The binder covers a patch toward the C-terminal end of a bacterial STAS domain-containing protein, where exposed strand residues run between short helical stretches and the chain ends in an acidic helix and tail. The binder is an antibody Fv. Its heavy and light chains are marked HC and LC, and residues are numbered sequentially along each chain, not by an antibody scheme.

Target sequence: MENKNFTLNFKTSGTVTIVEFSGYLAAGVTERLVPEVESRLVQGCRNFLFDFRGVTMLESAAVAGILSTTEKIVDERQGYLAFCNLNDVSQRVLEMVGVFLYAGCFDTAEEAIAEMTD

Starting design: VH: EVQLVESGGGLVQPGGSLRLSCATSGFDFEYFWFSWVRQAPGKGLVWIGEVDIKNGNTNYTPSLKDQFTISRDNAKNTLYLQMNSLRAEDTAVYYCTRPKRLPRGGYSVALVYWGQGTLVTVSS VL: DIQMTQSPSSLSASVGDRVTITCRASQDISKYLNWYQQKPGKAPKLLIYYASSLFSGVPSRFSGSGSGTDFTFTISSLQPEDIATYYCQQVYSTPWTFGQGTKLEIK

Here is the predicted structure of the unmutated complex.
């Protein structure tokens, strides 16, 4: 299989859990994202920001995991999810699969955090 | 703490003009949208319009847009409602309100933060 | 513009009663409907958003349901402090229109 490198970096700003996505998002994203988000949901975290500034590619397998995680945060756990720093392609793909029926979309992390920590 | 304080209401003659102010504090003004909503005595709520503070873009209830102009001064953390050609039916309490985007429905909008309102009376 | 029709315009009920208010939209608005409470001399206060989601700090006796064009707001056991006027509001498309309100009085 091709080596498709990505990173997920989890950090906190106030009550917001920030997940920084970087690189080529492929099938392996789901296997990492789902359990790490679930762990934070179990700990009581309810405000998530997915920051796509470093994302170069978004494959359908990664999109499926992102949608599943969106539903878990917003529908199952009654939390907040927003995205920021999406490039045009990523935004259109996520819009097409219905992610933004659940989650917010902001230009920058600062804008998103201001709304979410309100 | 989020605070919105309207001012500038008062008595004005028909055909007159008045500018209302909404002073804000407790949050980063630039990141938000604001609305003006009015309520005539004993009547329901009417949404007038909104402004995006970052770029100044506005949207209005179509029947009111020729009469009202929403603007802002980012340096003062203040938004304004300019009201022109006032008539008796414009007598109302005028509220500024800041919506919150809530997690349902792709961030469903709800008017969470309100000022206390300022009364405008249009009478001879 | 989307028109919102509330019913009834007013009602009287006793403490402990179940109270039901309805709101009808002139077109399908999915679940993009909010409910507000307004006490005399005060600004409106959000109770319910997205048709059925309870806003933070709002007592659980308040609830909402519906989708599409027909929506219901319920107080399961009326309390003395619930005397107010209640408004629905659609947030499907601008202008964000309100229902005409329902005045609730306690006997």

All structures and effects described here come from computation, not experiment.

At the start, HC Y31 and HC F32 in CDR-H1 rest on the target helix that carries E110, E111, A114 and E115. CDR-H3 supplies the other contacts, with basic residues at target E115 and D118 and the loop's tip near target Y80 and L101 to G104.

The first mutant is HC G106V, at a CDR-H3 glycine whose backbone hydrogen bonds to that of target L101. Relative to the starting design, predicted binding deteriorates. The mutant cannot be placed reliably on the target, so its contacts are unknown. A branched side chain may restrict a backbone that needs glycine's freedom. The glycine stays.

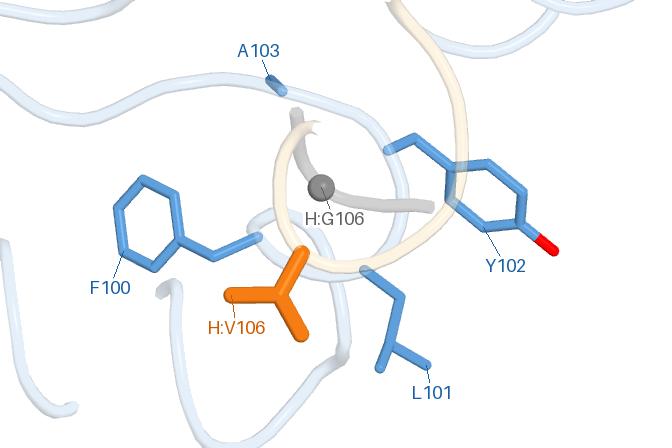
HC G106V beside target F100, L101, Y102 and A103, with the old side chain in gray, the new one in orange and target residues in blue. Only one of the repeated predictions is pictured each time, with dashes for its possible hydrogen bonds; some don't hold up in repeat predictions, and the text doesn't count them.

HC P99I replaces a proline near the base of CDR-H3 that has no consistent contact with the target. In terms of predicted binding, it is a large improvement over the starting design. The isoleucine makes no consistent contact either, but neighboring HC K100 gains a salt bridge to target E115. The effect is probably indirect, with a nonpolar residue less constrained than proline letting the loop settle better. This becomes the best design so far.

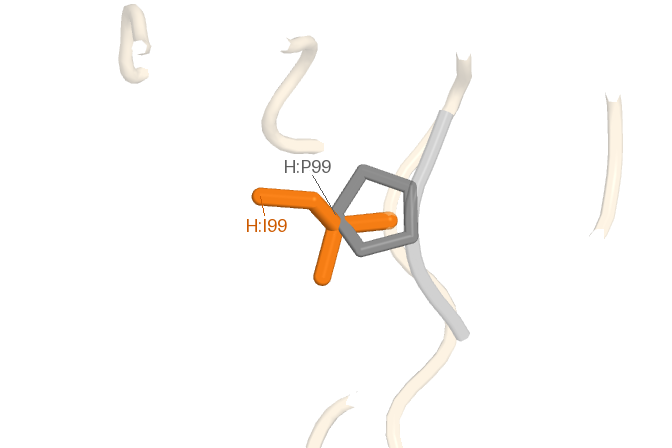
HC P99I, with the old binder superimposed on the new pose and no target residue near enough to draw.

HC L102F + HC Y107F changes two CDR-H3 residues: the leucine has no lasting target contact, and the tyrosine rests on target G104. The pair strengthens predicted binding and is carried forward. HC F102 now lies against target Y80, and HC F107 covers target G104, C105 and F106. HC P103 also gains a backbone hydrogen bond to target L81 and contact with target A82. Broader nonpolar contact along the strands is a plausible cause, though the two substitutions cannot be credited separately.

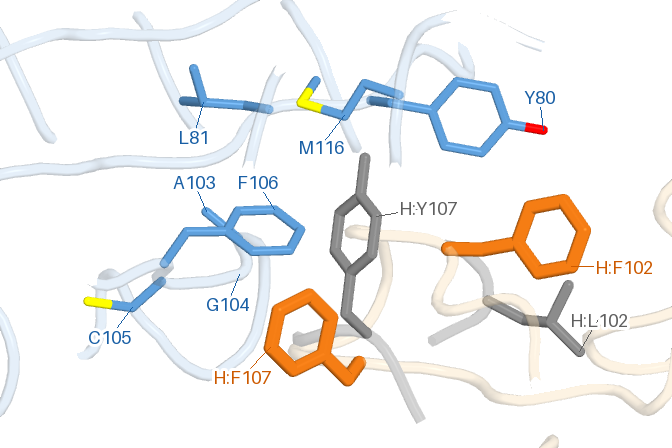
HC L102F + HC Y107F among target Y80, L81, A103, G104, C105, F106 and M116.

In HC R101K + HC G105Y, the original arginine lies against target F106 and E115, forms salt bridges with target E111 and E115, and hydrogen bonds to E115 through its backbone. The glycine shares a backbone hydrogen bond with target Y102. Set against the best design so far, the mutant's computed affinity comes out far behind. Lysine loses the F106 contact and the E115 salt bridge. HC Y105 keeps its backbone bond, but HC G106 loses those it had to target Y102 and G104. Either substitution could be responsible, and neither is kept.

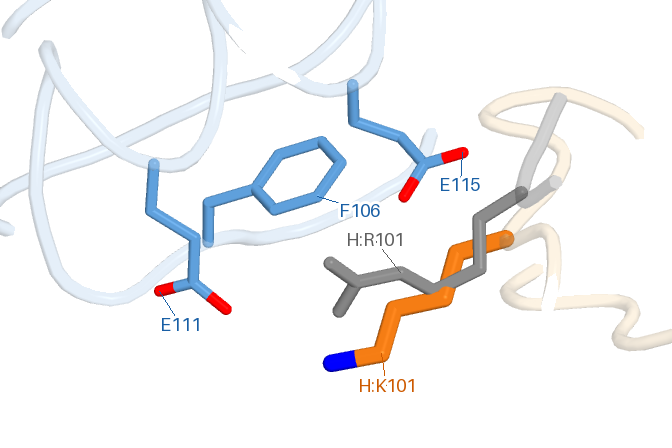
The HC R101K substitution with target F106, E111 and E115.

HC K100R + HC G106P alters a lysine that binds target E115 by a salt bridge and a hydrogen bond to its backbone, and a glycine now bonded to the backbone of target L101, Y102 and G104. Modelled binding worsens sharply, and no dependable pose emerges. Proline has no amide hydrogen to donate and stiffens the chain, which makes it a likely culprit, although the arginine may contribute. The pair is dropped.

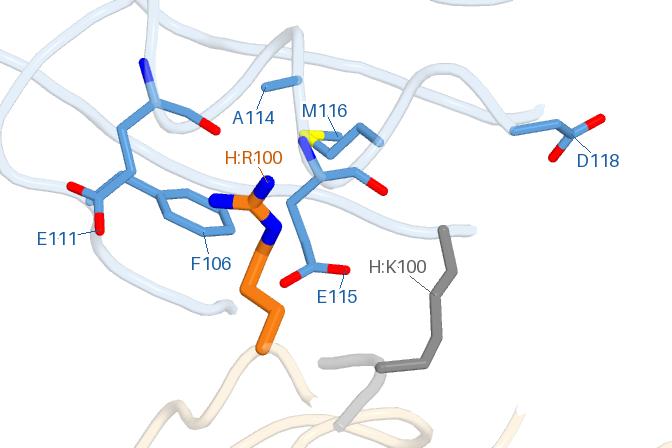
HC K100R overlaid on the earlier design's pose, near target F106, E111, A114, E115, M116 and D118.

HC R101K on its own replaces the arginine that spans target F106, E111 and E115. Predicted affinity decreases relative to the best design so far. Lysine keeps the E111 salt bridge and still touches E115, but again gives up F106 and the E115 salt bridge, while HC P103 loses target L81 and A82. Charge alone seems insufficient: arginine's broad, flat guanidinium can reach both carboxylates and lie against a ring. The drop is smaller than with HC G105Y included, suggesting that the tyrosine carries its own cost. The arginine stays.

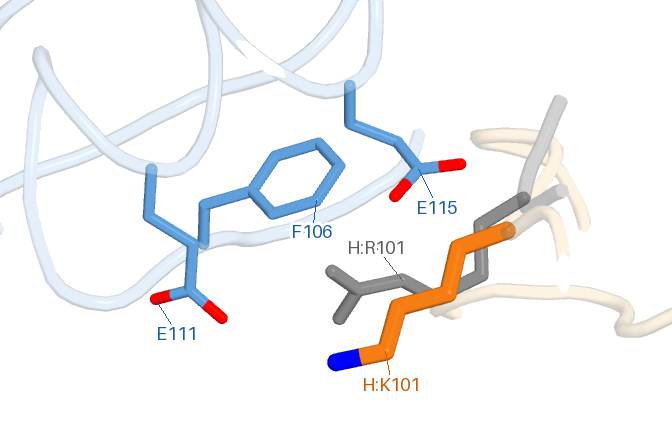
HC R101K next to target F106, E111 and E115.

HC G106Y puts an aromatic ring on the glycine that pairs with the backbone of target L101, Y102 and G104. Compared with the best design so far, computed binding declines. The tyrosine hydrogen bonds to target Q91 and rests on target F100 and C105, and the backbone pairing shifts to target F100, A103 and C105. Meanwhile HC F102 loses target Y80, HC P103 loses target L81, and HC K54 loses its salt bridge to target D107. The contacts do not clearly explain the decline, but it fits a preference for glycine, which is retained.

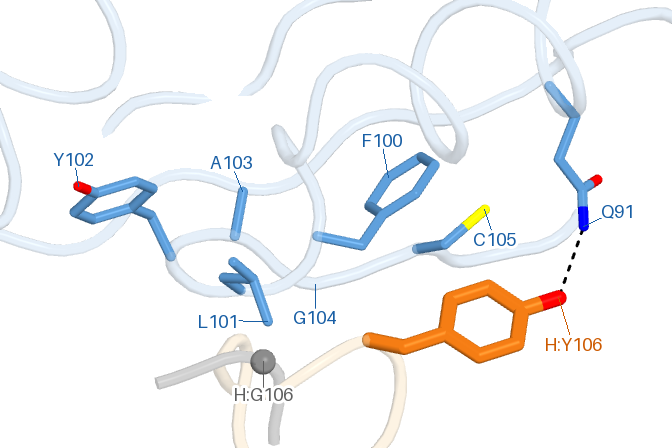
HC G106Y with target Q91 and the stretch from F100 to C105.

HC K54H + HC Y113R replaces a CDR-H2 lysine that forms salt bridges with target D107 and E111, and a CDR-H3 tyrosine that only grazes target D118. For predicted binding, this is a large step backward from the best design so far. The mutant has no trustworthy pose. Histidine is mostly neutral and would be a poor partner for those acids, but the arginine could also disturb the base of the loop. Both are discarded.

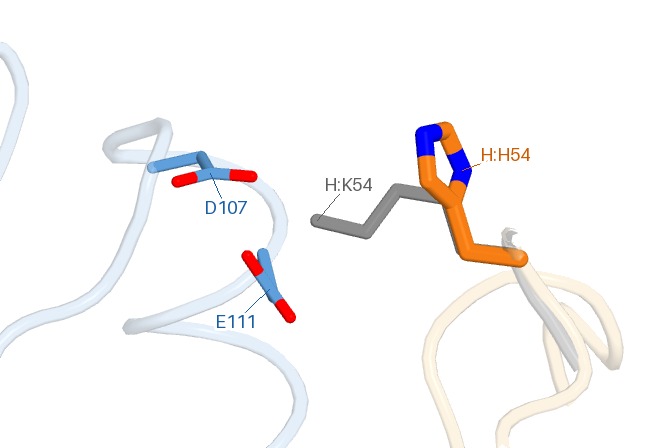
HC K54H superimposed on the earlier design's pose, facing target D107 and E111.

HC Y31L + HC F107I exchanges two aromatic residues for aliphatic ones. The tyrosine sits on target E110, E111 and A114, and the phenylalanine on target G104, C105 and F106. Together the substitutions strengthen modelled binding, giving a new best design so far. Leucine keeps E110 and A114, and isoleucine keeps C105 and F106. The loop's backbone pairing shifts, with HC P103 bonding to target G104 and HC G105 to target F100. The gain comes despite HC D28 approaching the like-charged target E110 and the loss of contacts from HC K54 to target D107, HC F102 to target Y80 and HC P103 to target L81. Smaller side chains may let the loops seat better, though neither substitution is isolated.

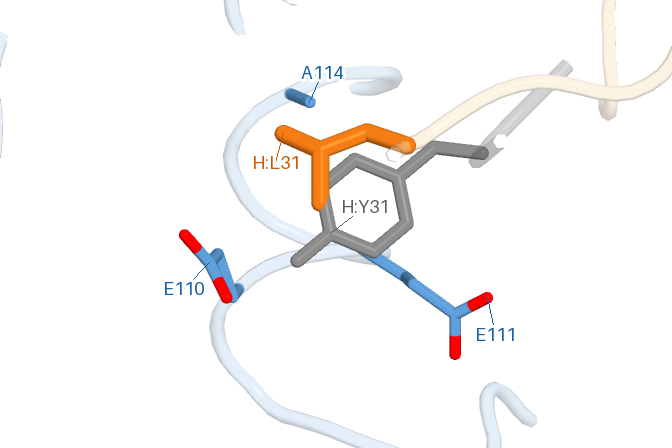
HC Y31L against target E110, E111 and A114.

In HC P103H + HC G106Y, the original proline rests on target Y80 and bonds to the backbone of target G104, while the glycine now pairs with target F100, A103 and C105. The mutant's expected affinity falls far short of the best design so far. Histidine touches target Y80, F106 and M116, but the tyrosine merely brushes target L101. Backbone bonds from HC positions 103, 105 and 106 disappear, as does the contact of HC I107 with target F106. Losing that backbone pairing probably outweighs the new side-chain contacts. Neither substitution is kept.

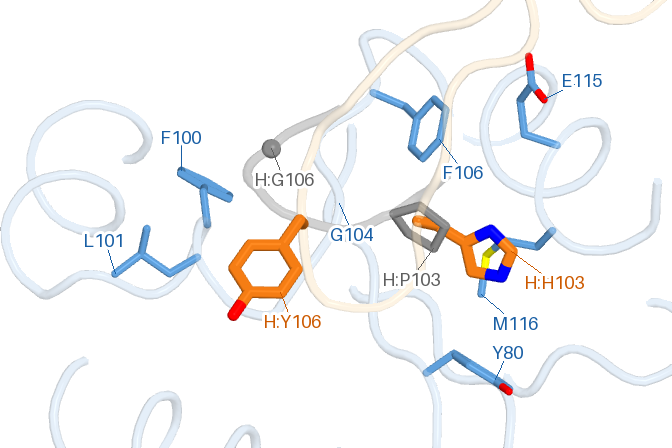
HC P103H + HC G106Y with target Y80, F100, L101, G104, F106, E115 and M116.

HC R104Y + LC Y49N changes an arginine that skims target F100 and Y102 to G104, and a framework tyrosine in faint contact with target Y80. Predicted binding holds about level. HC Y104 settles on target Y80, LC N49 makes no regular contact, and HC D52 comes near the like-charged target D107 and E111. Both positions may be peripheral, or gains and losses may cancel. The best design so far is unchanged.

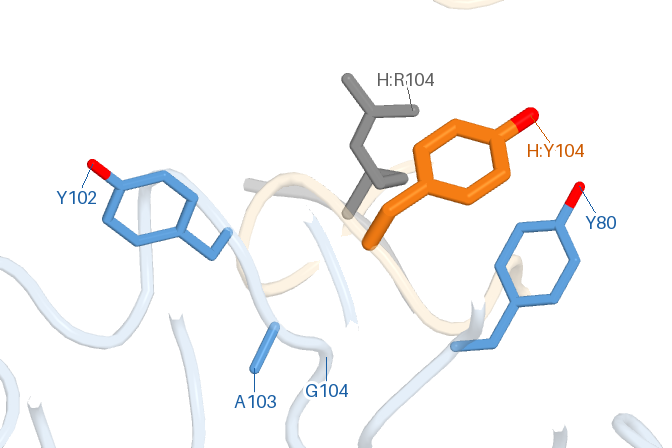
The HC R104Y substitution near target Y80, Y102, A103 and G104.

LC Y50F removes the hydroxyl from a CDR-L2 residue that just reaches target L101. Computed affinity stays about that of the best design so far. Phenylalanine makes the same marginal contact, so the hydroxyl appears to contribute little. The substitution is not carried forward.

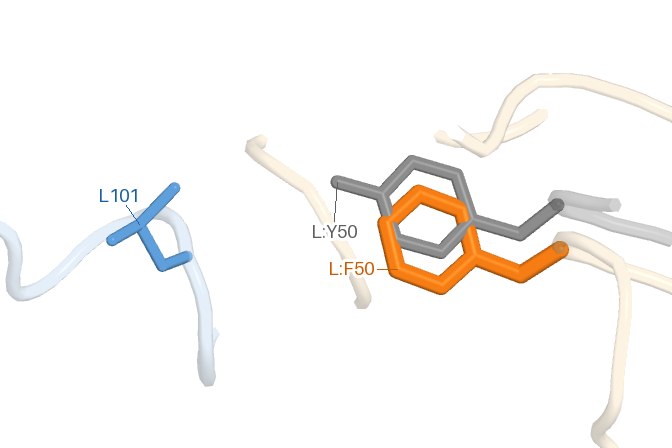
LC Y50F beside target L101.

HC I99R places a charge at the base of CDR-H3, where isoleucine has only a glancing contact with target E115. Relative to the best design so far, predicted binding deteriorates greatly. No reliable pose is found, despite the nearby acid that arginine might have paired with. Taken with the proline result, this suggests that the position supports the loop's shape and suits an unconstrained nonpolar residue. The isoleucine stays.

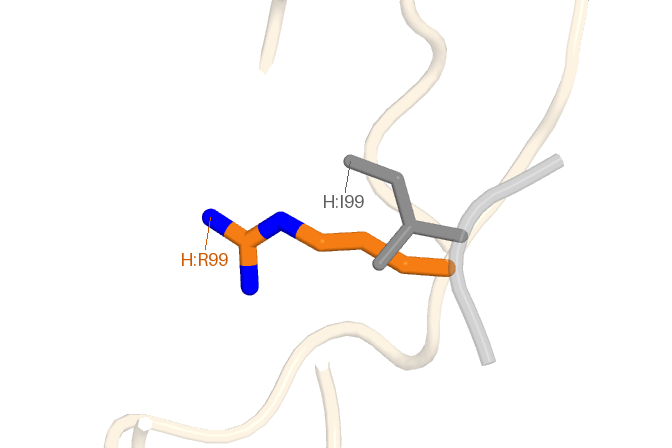
HC I99R overlaid on the earlier design's pose, with no target residue close enough to show.

HC L31F + HC R98T replaces the leucine on target E110 and A114 and an arginine that forms a salt bridge with target D118. In modelled binding, the pair is a major setback from the best design so far, and its placement on the target is uncertain. Threonine cannot make that salt bridge, which is the likelier cause, but the ring at HC 31 may add to the loss. Neither is retained.

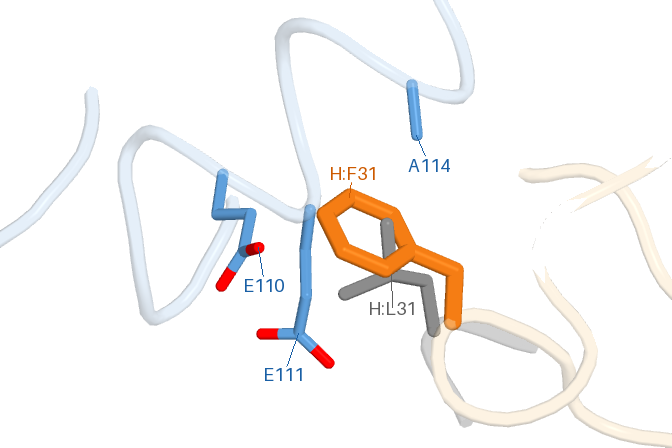
The HC L31F substitution laid over the earlier design's pose, near target E110, E111 and A114.

HC L31Y + LC T94S restores the starting tyrosine in place of the leucine on target E110 and A114, and trims a CDR-L3 threonine with no consistent target contact. The pair weakens predicted binding and is dropped. Tyrosine regains target E111 and HC D28 is no longer close to target E110, so the contacts do not account for the loss. Since the serine also stays off the target, a preference for leucine at HC 31 is likely, though unproven.

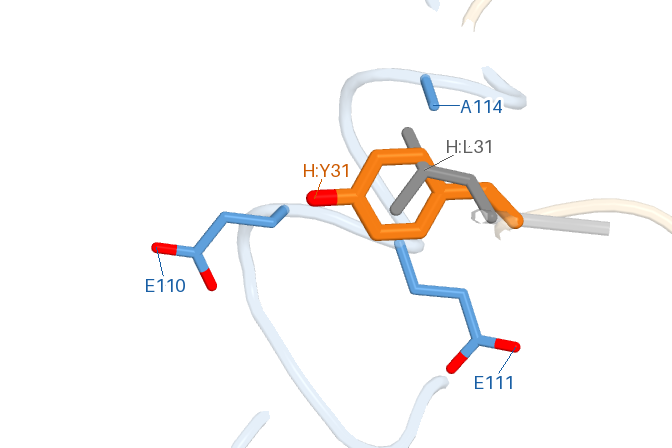
HC L31Y with target E110, E111 and A114.

In HC K100P + LC Y49D, the original lysine forms salt bridges with target E115 and D118 and hydrogen bonds to the E115 backbone, while the tyrosine lightly touches target Y80. The mutant's computed affinity comes out well behind the best design so far, with no credible pose. Proline removes the charge and constrains the loop, and aspartate adds negative charge near an acidic target. Either could matter, and both are rejected.

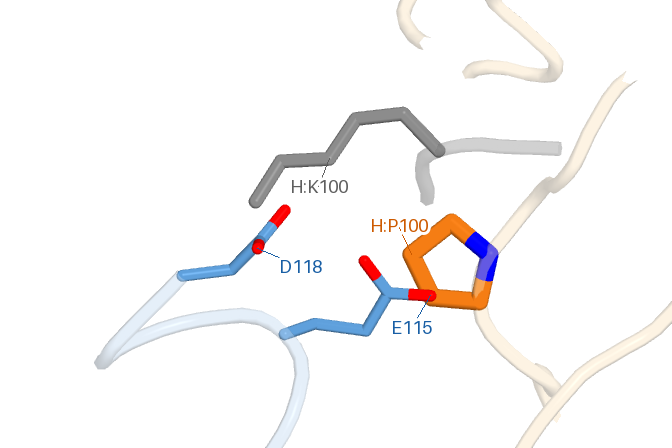
The HC K100P substitution placed on the earlier design's pose, beside target E115 and D118.

HC Y113M + LC Y49R replaces a tyrosine that now rests on and hydrogen bonds to target D118, along with the tyrosine grazing target Y80. Predicted binding worsens. LC R49 gains a hydrogen bond to target Y80, but methionine loses target D118, and HC P103 and HC G105 lose their backbone bonds to the target. These losses probably outweigh the new bond, though the blame cannot be divided. The pair is not kept.

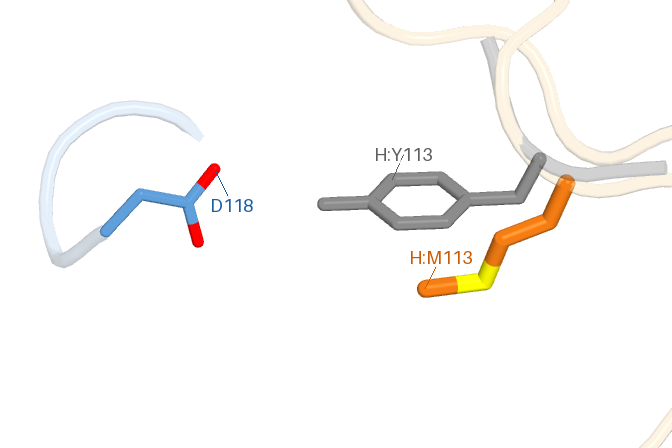
The HC Y113M substitution next to target D118.

The best design overall is HC Y31L + HC P99I + HC L102F + HC Y107I, with the LC unchanged. It is predicted to bind far better than the starting design, and its interface is modelled with confidence.

Final design: VH: EVQLVESGGGLVQPGGSLRLSCATSGFDFELFWFSWVRQAPGKGLVWIGEVDIKNGNTNYTPSLKDQFTISRDNAKNTLYLQMNSLRAEDTAVYYCTRIKRFPRGGISVALVYWGQGTLVTVSS VL: DIQMTQSPSSLSASVGDRVTITCRASQDISKYLNWYQQKPGKAPKLLIYYASSLFSGVPSRFSGSGSGTDFTFTISSLQPEDIATYYCQQVYSTPWTFGQGTKLEIK

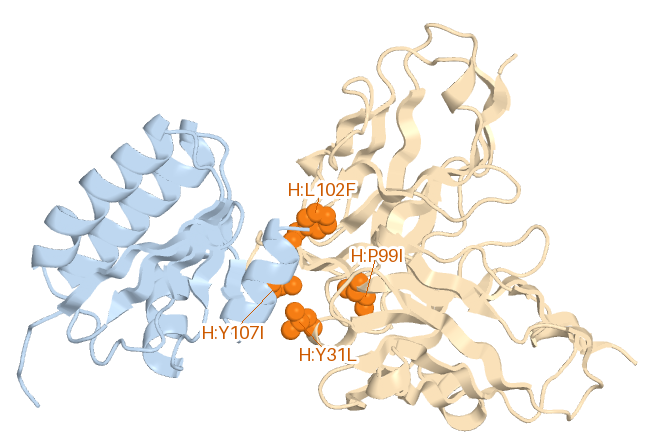
The whole final complex, with the target in pale blue, the binder in pale orange and side chains that differ from the start as orange spheres.

The predictions favor a binder that meets this target's acidic end with positive charge and the neighboring stretch with backbone. HC R98 and HC K100 engage target D118, helped by a hydrogen bond from HC Y113, and HC K100 also binds target E115. HC 101 does better as arginine than lysine, reaching target E111, E115 and F106. HC P103, HC G105 and HC G106 pair with the target backbone at F100 and A103 to C105, and the evidence for glycine is clearest at HC 106.

Nonpolar side chains complete the favored interface: HC L31 and HC F32 over target A114, HC I107 on target C105 and F106, and HC P103 on target Y80. HC 99 favors isoleucine over proline or arginine, although it hardly touches the target. The LC positions tried offer no predicted gain. The models argue against adding side chains at the loop's glycines, introducing proline into CDR-H3, and removing the residues that hold the acidic patch, even when a replacement makes new contacts of its own.